Substitutions in a nanobody against a molybdopterin synthase sulfur carrier subunit

The target is the molybdopterin synthase sulfur carrier subunit from Bacteroidota, and the chain shown may be one domain of it: MPTLIIPTPLRKFTDSQGTFSAPADTVKSLLASLAEAHPGLKPHLFEDSGALRSFIRVYVGDEDIHALQGEDTPLDGRDDVSIIPAIAGGVGRSIL
The starting binder is a nanobody, numbered sequentially from its first residue: EVQLVESGGGLVQAGGSLRLSCVASGITISGHLMAWYRQPPGNERDWVATISDERTNYADSVKGRFTVSRDNAKNTLYLQMNSLEPEDTATYYCWDRPTKIWGQGTLVTVSS

Structure prediction before any mutation:
């Protein structure tokens, strides 16, 4: 099962867990499984349209998914997926 | 030089079957995570199926109808498509995750 690494600011919505693992075939399905398991995360990850918020970056290993296939990036069982909130030089408030 | 070349597309009636091939050259695909994507006319490219050494995965829309496989001796990826429907009409592409290389695509047209 791929492993999703939860950023520290969001761990209050995951029972203080730093990781989440679920059966997933793509980044989209892994993020959906996370949001289903921890519904309080939804407004912090997704806009009302269902799109990822613009300040959220997602990596598969060291690769930003924009360099892969976005949310349709296929996953293997040993993949690490990271959610990284963008912080503008310690001024993440500018991204809101 | 690294290339992926798809073939096997064509016109088929609904309910029919096709087998697509993706021949790799310049790399060895054994151990790679590879995938099939498709682009319906006028739409974005959608994920279809994935194969790795660990598993195969399928989009819900094709589960039970499509099978991805590969022959490492021939350095070739396959997509067996059964029970084709008009909504399966698209250009089908293979993609190799380690190299990020796309094939040029093969057109599949399913008539009703």
Every structure and every verdict on binding below comes from computation; nothing here has been measured in a laboratory.

The first variant is L33F/S52N. Once it is considered, binding of the binder to the target is expected to decrease sharply relative to the parent sequence, which stays unchanged. In the parent, Leu33 in CDR1 rests against the target's loop residues Pro74, Leu75 and Asp76, while Ser52 in CDR2 hydrogen-bonds to Asp76. The model finds no reliable placement for the variant, so its new contacts are unknown. Both new side chains are larger than the old ones, and crowding is a plausible cause, though the pair cannot be separated.

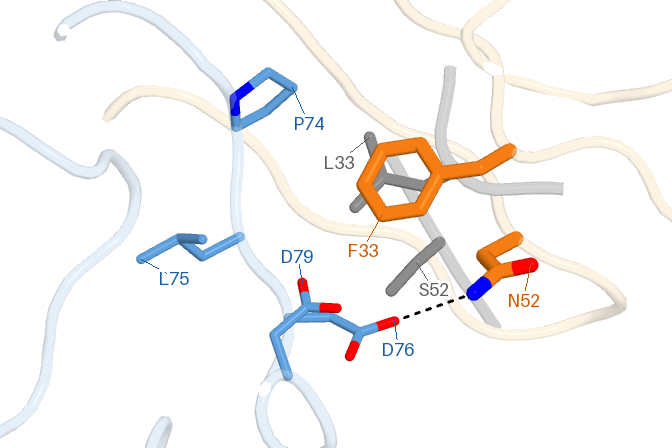
L33F and S52N are shown with the old side chains in gray, the new ones in orange, and the target's Pro74, Leu75, Asp76 and Asp79 in blue. Here and below, any dashes link polar atoms that lie close in one sampled model; some don't hold up in repeat predictions, and the text doesn't count them.

The R55T/K100Y variant is thought to leave this binder far less able to bind the target, so the parent sequence is kept. Arg55 in CDR2 hydrogen-bonds to the backbone of the target's Ala24 and Leu75. Lys100 in CDR3 forms a salt bridge with Glu63 and lies along Leu68, a helix residue. Neither replacement carries a positive charge, so the loss of the bridge to Glu63 may well contribute. The variant's own pose is too uncertain to show more.

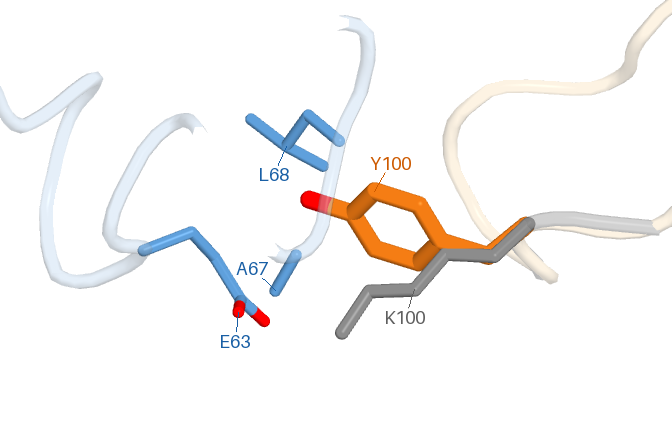
K100Y is laid onto the earlier design's pose, near the target's Glu63, Ala67 and Leu68.

The L33F/R97H variant of this binder is predicted to bind the target much less tightly than the parent sequence, and it is set aside. Arg97 in CDR3 does two jobs in the parent: it hydrogen-bonds to the backbone of the target's Pro74 and forms a salt bridge with Asp79. Histidine is shorter and often uncharged, so it probably serves Asp79 less well. Leu33 is also replaced, giving up a side chain that sits against Pro74, Leu75 and Asp76, and no dependable pose shows which change matters more.

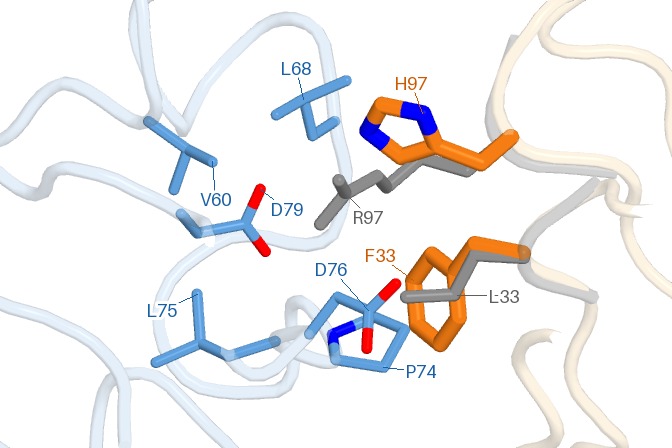
R97H and L33F are laid onto the earlier design's pose, with the target's Pro74, Leu75, Asp76 and Asp79 among the residues drawn.

Grafting R55S/R97T onto the parent sequence is predicted to loosen its grip on the target severely, so neither substitution is carried forward. Two arginines are lost at once: Arg55, bound to the backbone of the target's Ala24 and Leu75, and Arg97, bound to the backbone of Pro74 and to the side chain of Asp79. Serine and threonine are polar but short and neutral. They cannot replace the salt bridge to Asp79, which is one likely reason for the fall.

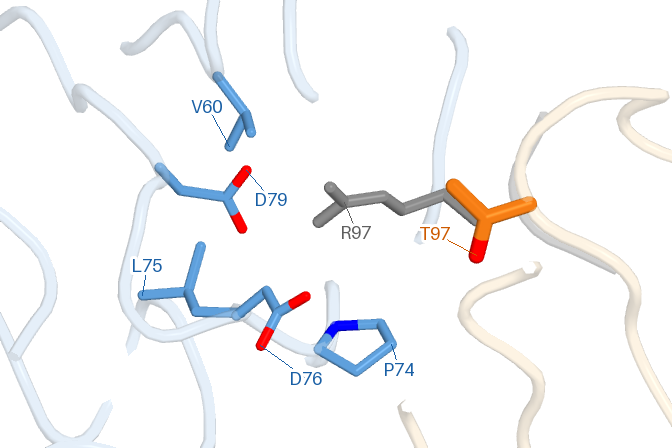
R97T is laid onto the earlier design's pose, near the target's Pro74, Leu75, Asp76 and Asp79.

According to the prediction, the N57T/R97L variant binds the target far worse than the parent sequence, which again stands. Asn57, in CDR2, sits against the target's Asp25 in a loop. Arg97 again gives up its contacts with Pro74 and Asp79. Leucine is greasy and uncharged, so it offers Asp79 nothing in return, and that may explain part of the loss. What N57T contributes is not known, because the variant has no settled pose.

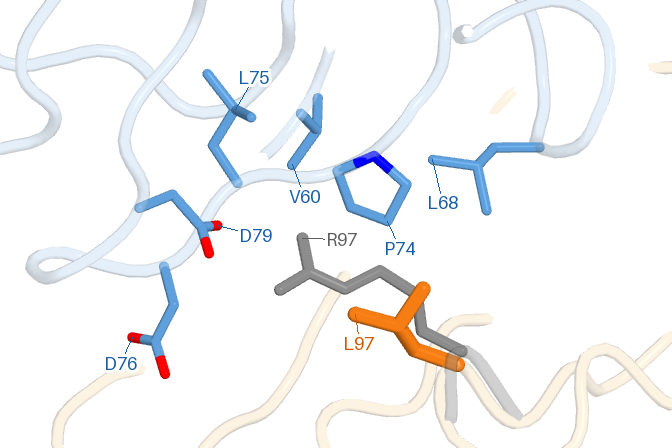
R97L is laid onto the earlier design's pose, with the target's Leu68, Pro74, Asp76 and Asp79 among the residues drawn.

Next comes R55K/R97D. Once this variant is considered, binding of the binder to the target is expected to decrease steeply relative to the parent sequence, which is retained. R55K keeps a positive charge where Arg55 reaches the backbone of the target's Ala24 and Leu75. R97D reverses the charge beside the target's Asp79, so a salt bridge would give way to two acids facing each other. That repulsion is a reasonable suspect, although the two substitutions are tested only together and the variant's position is unclear.

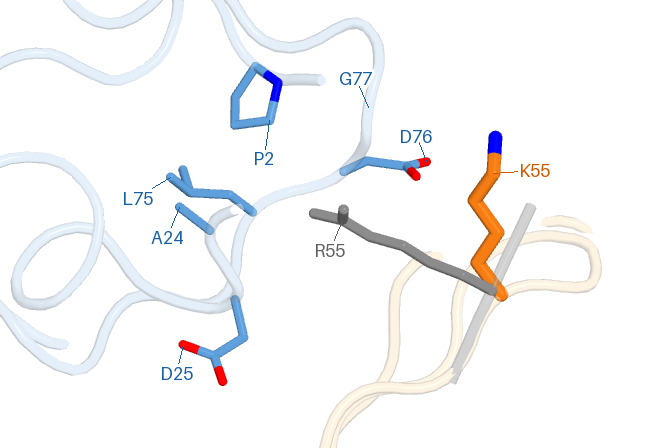
R55K is laid onto the earlier design's pose, near the target's Ala24, Asp25, Leu75, Asp76 and Gly77.

The L33K/R55H variant is thought to leave this binder far less able to bind the target, and the parent sequence does not change. Leu33 is a hydrophobic side chain lying against the target's Pro74, Leu75 and Asp76. Lysine might be drawn to Asp76, but it is a poor match for the proline and leucine, which may outweigh that attraction. R55H also removes the arginine that bonds to the backbone of Ala24 and Leu75, so the blame remains shared.

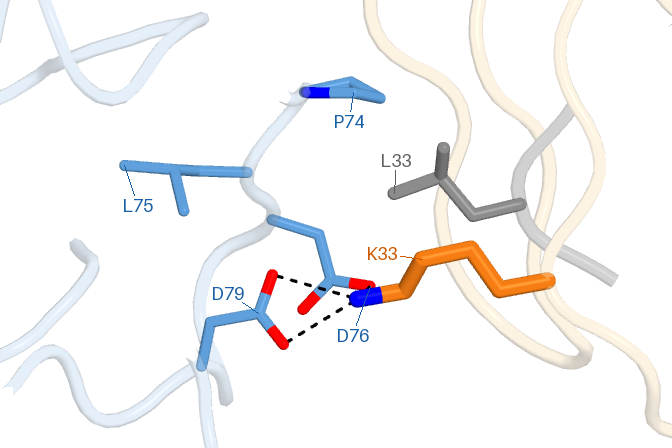
L33K is shown near the target's Pro74, Leu75, Asp76 and Asp79.

The Y58N variant of this binder is predicted to bind the target more tightly than the parent sequence, and it becomes the new parent. Tyr58 lies in CDR2 at the edge of the interface, where it only grazes the target's Asp25. Asn58 does the same. As the sole substitution, it can be credited with the gain, but the contacts do not explain it. Asparagine is smaller and lacks the aromatic ring, yet nothing in the model shows why that should help.

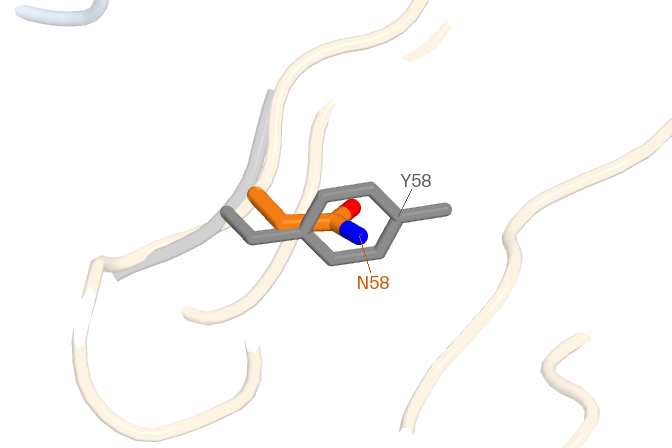
Y58N is shown, with no target residue close enough to be drawn.

Grafting T50S/N57H onto the parent sequence is predicted to improve its grip on the target, and both substitutions are carried forward. Ser50 still rests on the target's Pro74, as Thr50 did, and His57 still lies against Asp25, as Asn57 did. Elsewhere contacts are lost: Ser52 no longer hydrogen-bonds to Asp76, Glu54 no longer lies against that residue, and Arg55 lets go of the Ala24 backbone. The contact list therefore does not account for the gain, and the pair must share the credit.

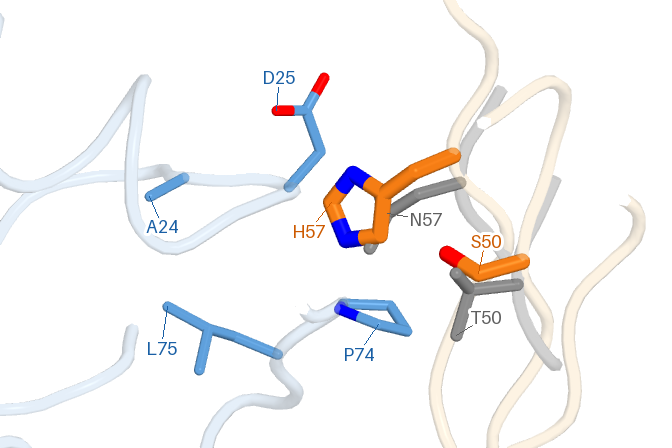
N57H and T50S are shown near the target's Ala24, Asp25, Pro74 and Leu75.

According to the prediction, the H57I variant binds the target far worse than the parent sequence, so His57 stays. Ile57 still touches the target's Asp25, and other bonds even return: Ser52 to Asp76, and Arg55 to the backbone of Ala24 and Leu75. Counting contacts would thus suggest the opposite result. One possible reason is polarity, since isoleucine puts a purely hydrophobic side chain beside an acid. Here the substitution stands alone, so the loss belongs to it.

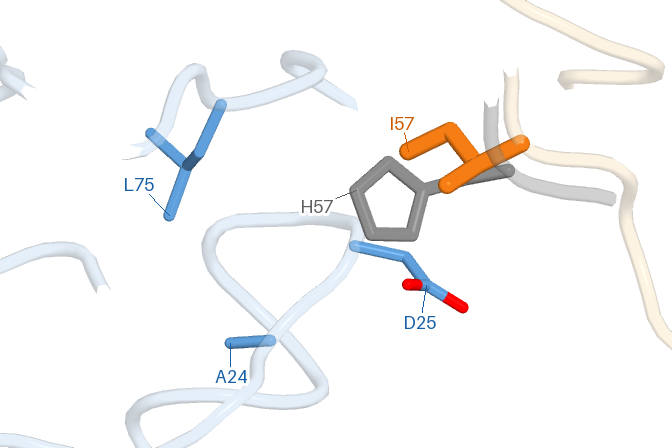
H57I is shown near the target's Ala24, Asp25 and Leu75.

The same position changes again in G31A/H57F. Once this variant is considered, binding of the binder to the target is expected to decrease greatly relative to the parent sequence, which is kept. Gly31 in CDR1 has no steady contact with the target, whereas His57 sits against Asp25. Phenylalanine retains an aromatic ring but loses histidine's polar character, which may suit the acid poorly. The model does not settle on a pose, and G31A cannot be ruled out as a cause.

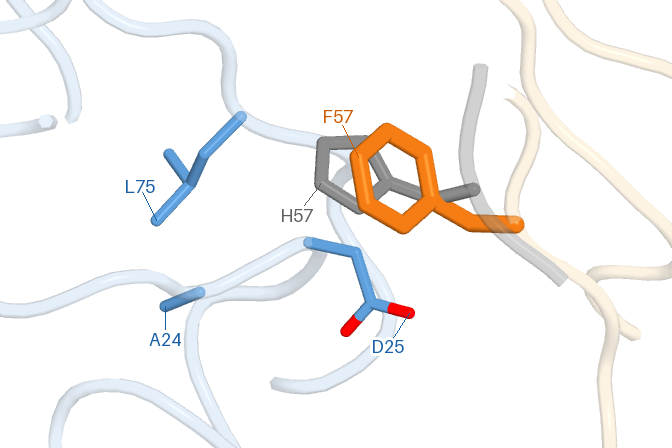
H57F is shown near the target's Ala24, Asp25 and Leu75.

The L33F/S52Y variant is thought to leave this binder far less able to bind the target, and the parent sequence remains in place. Leu33 still lies against the target's Pro74, Leu75 and Asp76, while Ser52 now makes only marginal contact with Asp76. Both replacements are bulky aromatics entering the same neighborhood, so a clash is plausible. Without a trustworthy pose it cannot be confirmed, nor can the effects of the two be told apart.

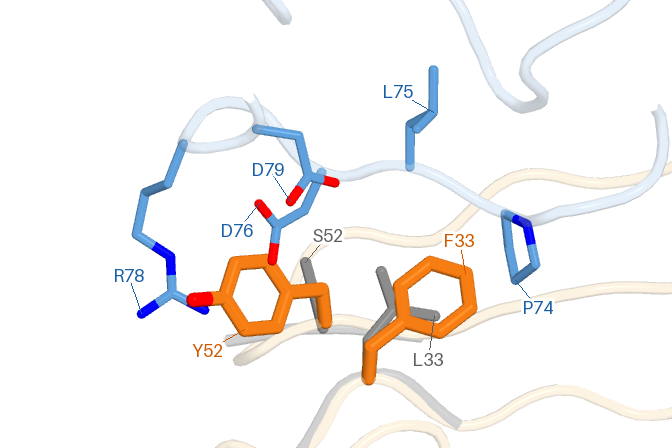
L33F and S52Y are laid onto the earlier design's pose, near the target's Pro74, Leu75, Asp76, Arg78 and Asp79.

The L33M/S50T variant of this binder is predicted to bind the target much less tightly than the parent sequence, and neither substitution is kept. Methionine is hydrophobic like Leu33, but longer and more flexible, so it may fit less neatly against the target's Pro74, Leu75 and Asp76. S50T restores the starting threonine at a position that touches Pro74. These are mild changes for so large a predicted drop, and with the pose unresolved the contacts do not explain it.

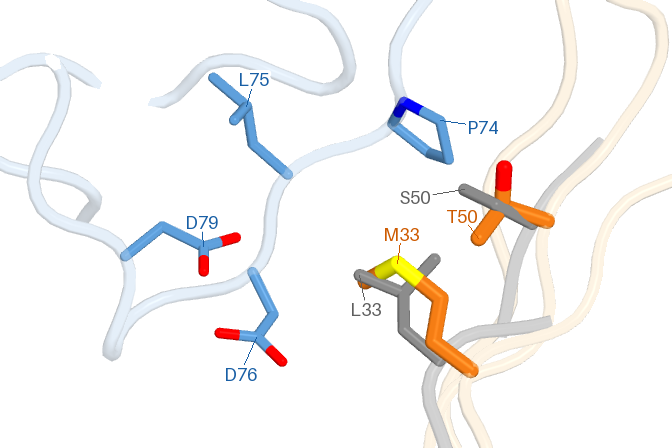
L33M and S50T are shown near the target's Pro74, Leu75, Asp76 and Asp79.

Grafting R97K/K100R onto the parent sequence is predicted to loosen its grip on the target severely, so the original pair stays. Yet both positive charges survive. Lys97 still bonds to the backbone of the target's Pro74 and bridges to Asp79, and Arg100 still bridges to Glu63 and touches Leu68. The backbone of Gly31 even gains a hydrogen bond to Arg78. Against that, Ser50 loses Pro74 and Trp95 loses Leu68. This lost packing may matter, but it hardly accounts for the size of the drop.

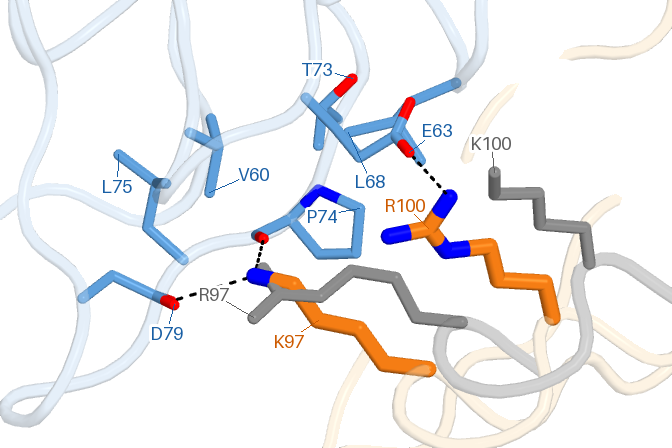
R97K and K100R are shown with the target's Glu63, Leu68, Pro74 and Asp79 among the residues drawn.

According to the prediction, the S52G/R97F variant binds the target far worse than the parent sequence, which is left as it is. Ser52 has little contact to lose, only a light touch on the target's Asp76. Arg97 has much more, with its bond to the Pro74 backbone and its salt bridge to Asp79. Phenylalanine has no charge to offer that acid, a likely contributor, though the variant's placement is too uncertain to assign the loss to one change.

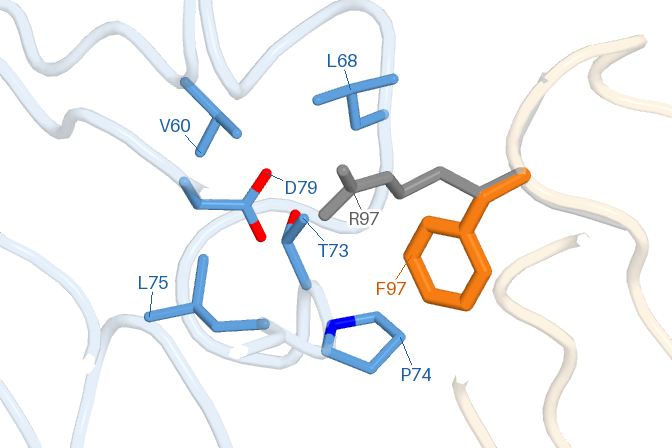
R97F is laid onto the earlier design's pose, with the target's Leu68, Pro74, Leu75 and Asp79 among the residues drawn.

Two CDR2 positions change in S52R/R55E. Once this variant is considered, binding of the binder to the target is expected to increase relative to the parent sequence, and it becomes the new parent. Arg52 replaces a serine that barely met Asp76; it now forms salt bridges with the target's Asp76 and Asp79, despite lying near the like-charged Arg78. Glu55 replaces an arginine without steady contact and hydrogen-bonds to the backbone of Gly77, though it sits close to acidic Asp76. Nearby, Trp47 reaches Pro74, His57 hydrogen-bonds to Asp25, and Lys100 touches Ala67. The new salt bridges probably help, but the pair is credited jointly.

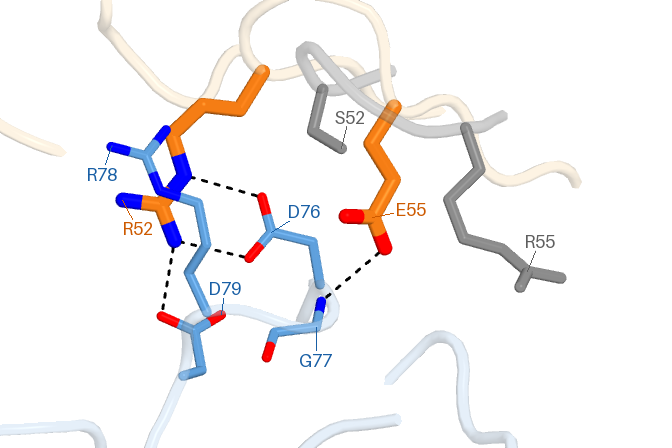
S52R and R55E are shown near the target's Asp76, Gly77, Arg78 and Asp79.

The L33Y/R52I variant is thought to leave this binder far less able to bind the target, and the parent sequence holds. R52I removes the charge that pairs with the target's Asp76 and Asp79, which isoleucine cannot replace. Leu33, which now lies against Pro74 and Asp76, becomes a larger, more polar tyrosine. The lost salt bridges are a likely factor, but no firm pose is available and the two effects remain entangled.

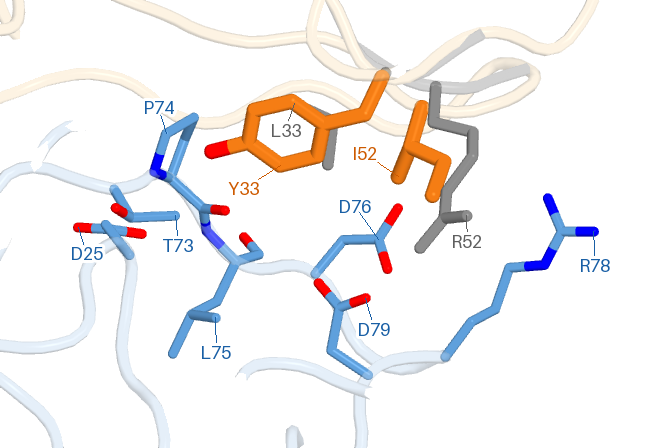
L33Y and R52I are laid onto the earlier design's pose, with the target's Pro74, Asp76, Arg78 and Asp79 among the residues drawn.

The W95Y variant of this binder is predicted to bind the target much less tightly than the parent sequence, so Trp95 is retained. This CDR3 tryptophan spans the target's Leu68 and Gln69 on a helix and Pro74 in a loop. Tyr95 keeps only Gln69. Trp47 and Ser50 also lose their contacts with Pro74, while Arg97 gains one. The substitution is tested alone, and the smaller ring of tyrosine probably covers too little of this surface.

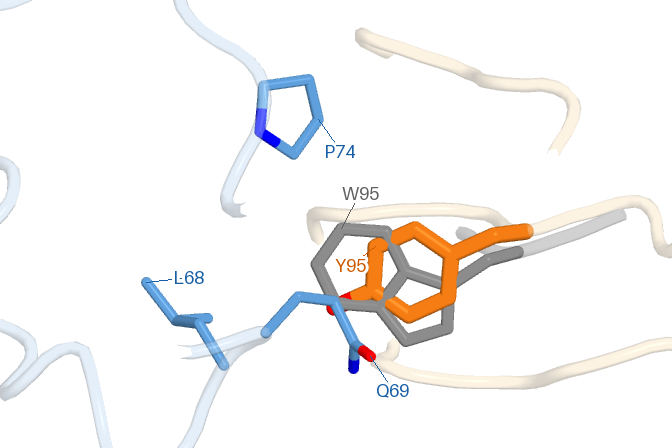
W95Y is shown near the target's Leu68, Gln69 and Pro74.

Grafting E55R/H57Y onto the parent sequence is predicted to loosen its grip on the target severely, and the parent is unchanged. Arg55 merely brushes the target's Asp76 and lacks Glu55's hydrogen bond to the Gly77 backbone. Tyr57 still rests against Asp25, but its hydrogen bond goes to Asp76 instead. Trp47 also loses Pro74. An arginine near Asp76 should be favorable by charge alone, so the lost bond to Gly77 may matter more, although H57Y is changed at the same time.

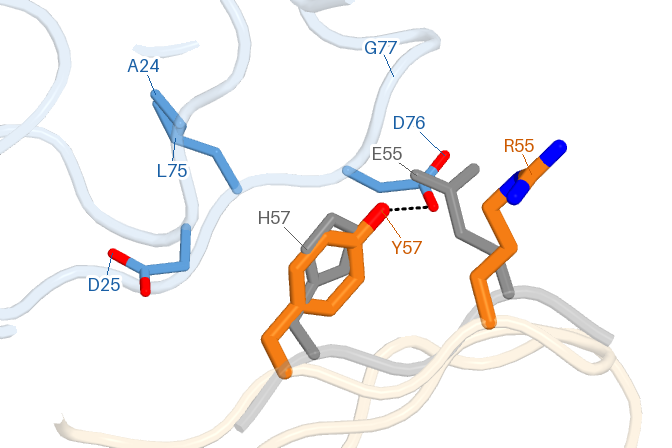
H57Y and E55R are shown near the target's Ala24, Asp25, Leu75, Asp76 and Gly77.

The best design overall is therefore the parent of that last variant. It carries T50S/S52R/R55E/N57H/Y58N and is predicted to bind far better than the starting nanobody: EVQLVESGGGLVQAGGSLRLSCVASGITISGHLMAWYRQPPGNERDWVASIRDEETHNADSVKGRFTVSRDNAKNTLYLQMNSLEPEDTATYYCWDRPTKIWGQGTLVTVSS

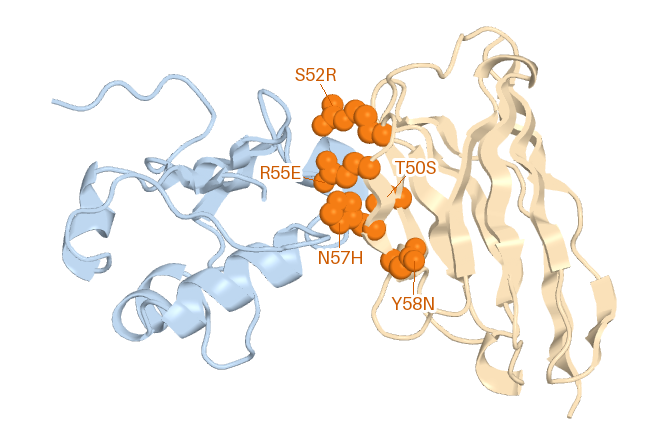
The whole final complex is shown with the target in pale blue, the binder in pale orange, and the side chains at positions 50, 52, 55, 57 and 58 as orange spheres.

Taken together, the predictions favor a binder that matches two features of this target: a hydrophobic patch around Leu68 and Pro74, and a set of acids formed by Asp25, Glu63, Asp76 and Asp79. For the patch, they favor a broad tryptophan at position 95, where tyrosine alone costs a great deal, and leucine at position 33. Phenylalanine, tyrosine, methionine and lysine all fare badly at 33, though always alongside a second substitution.

For the acids, the predictions favor positive side chains at 97, 100 and, in the final design, 52. Neutral or acidic replacements at 97 all do badly, but each is paired with another change. Charge alone is not enough either, since swapping arginine and lysine between 97 and 100 also fails. Position 57 favors histidine beside Asp25; isoleucine is clearly poor there, while phenylalanine and tyrosine are tested only in pairs. Glutamate at 55 is favored together with Arg52, where it can reach the Gly77 backbone. Asparagine at 58 helps for reasons the contacts do not reveal, and serine at 50 is supported only in company with His57. The main things to avoid are trimming Trp95, placing a greasy side chain at 57, and giving up the positive charges that face the target's acids.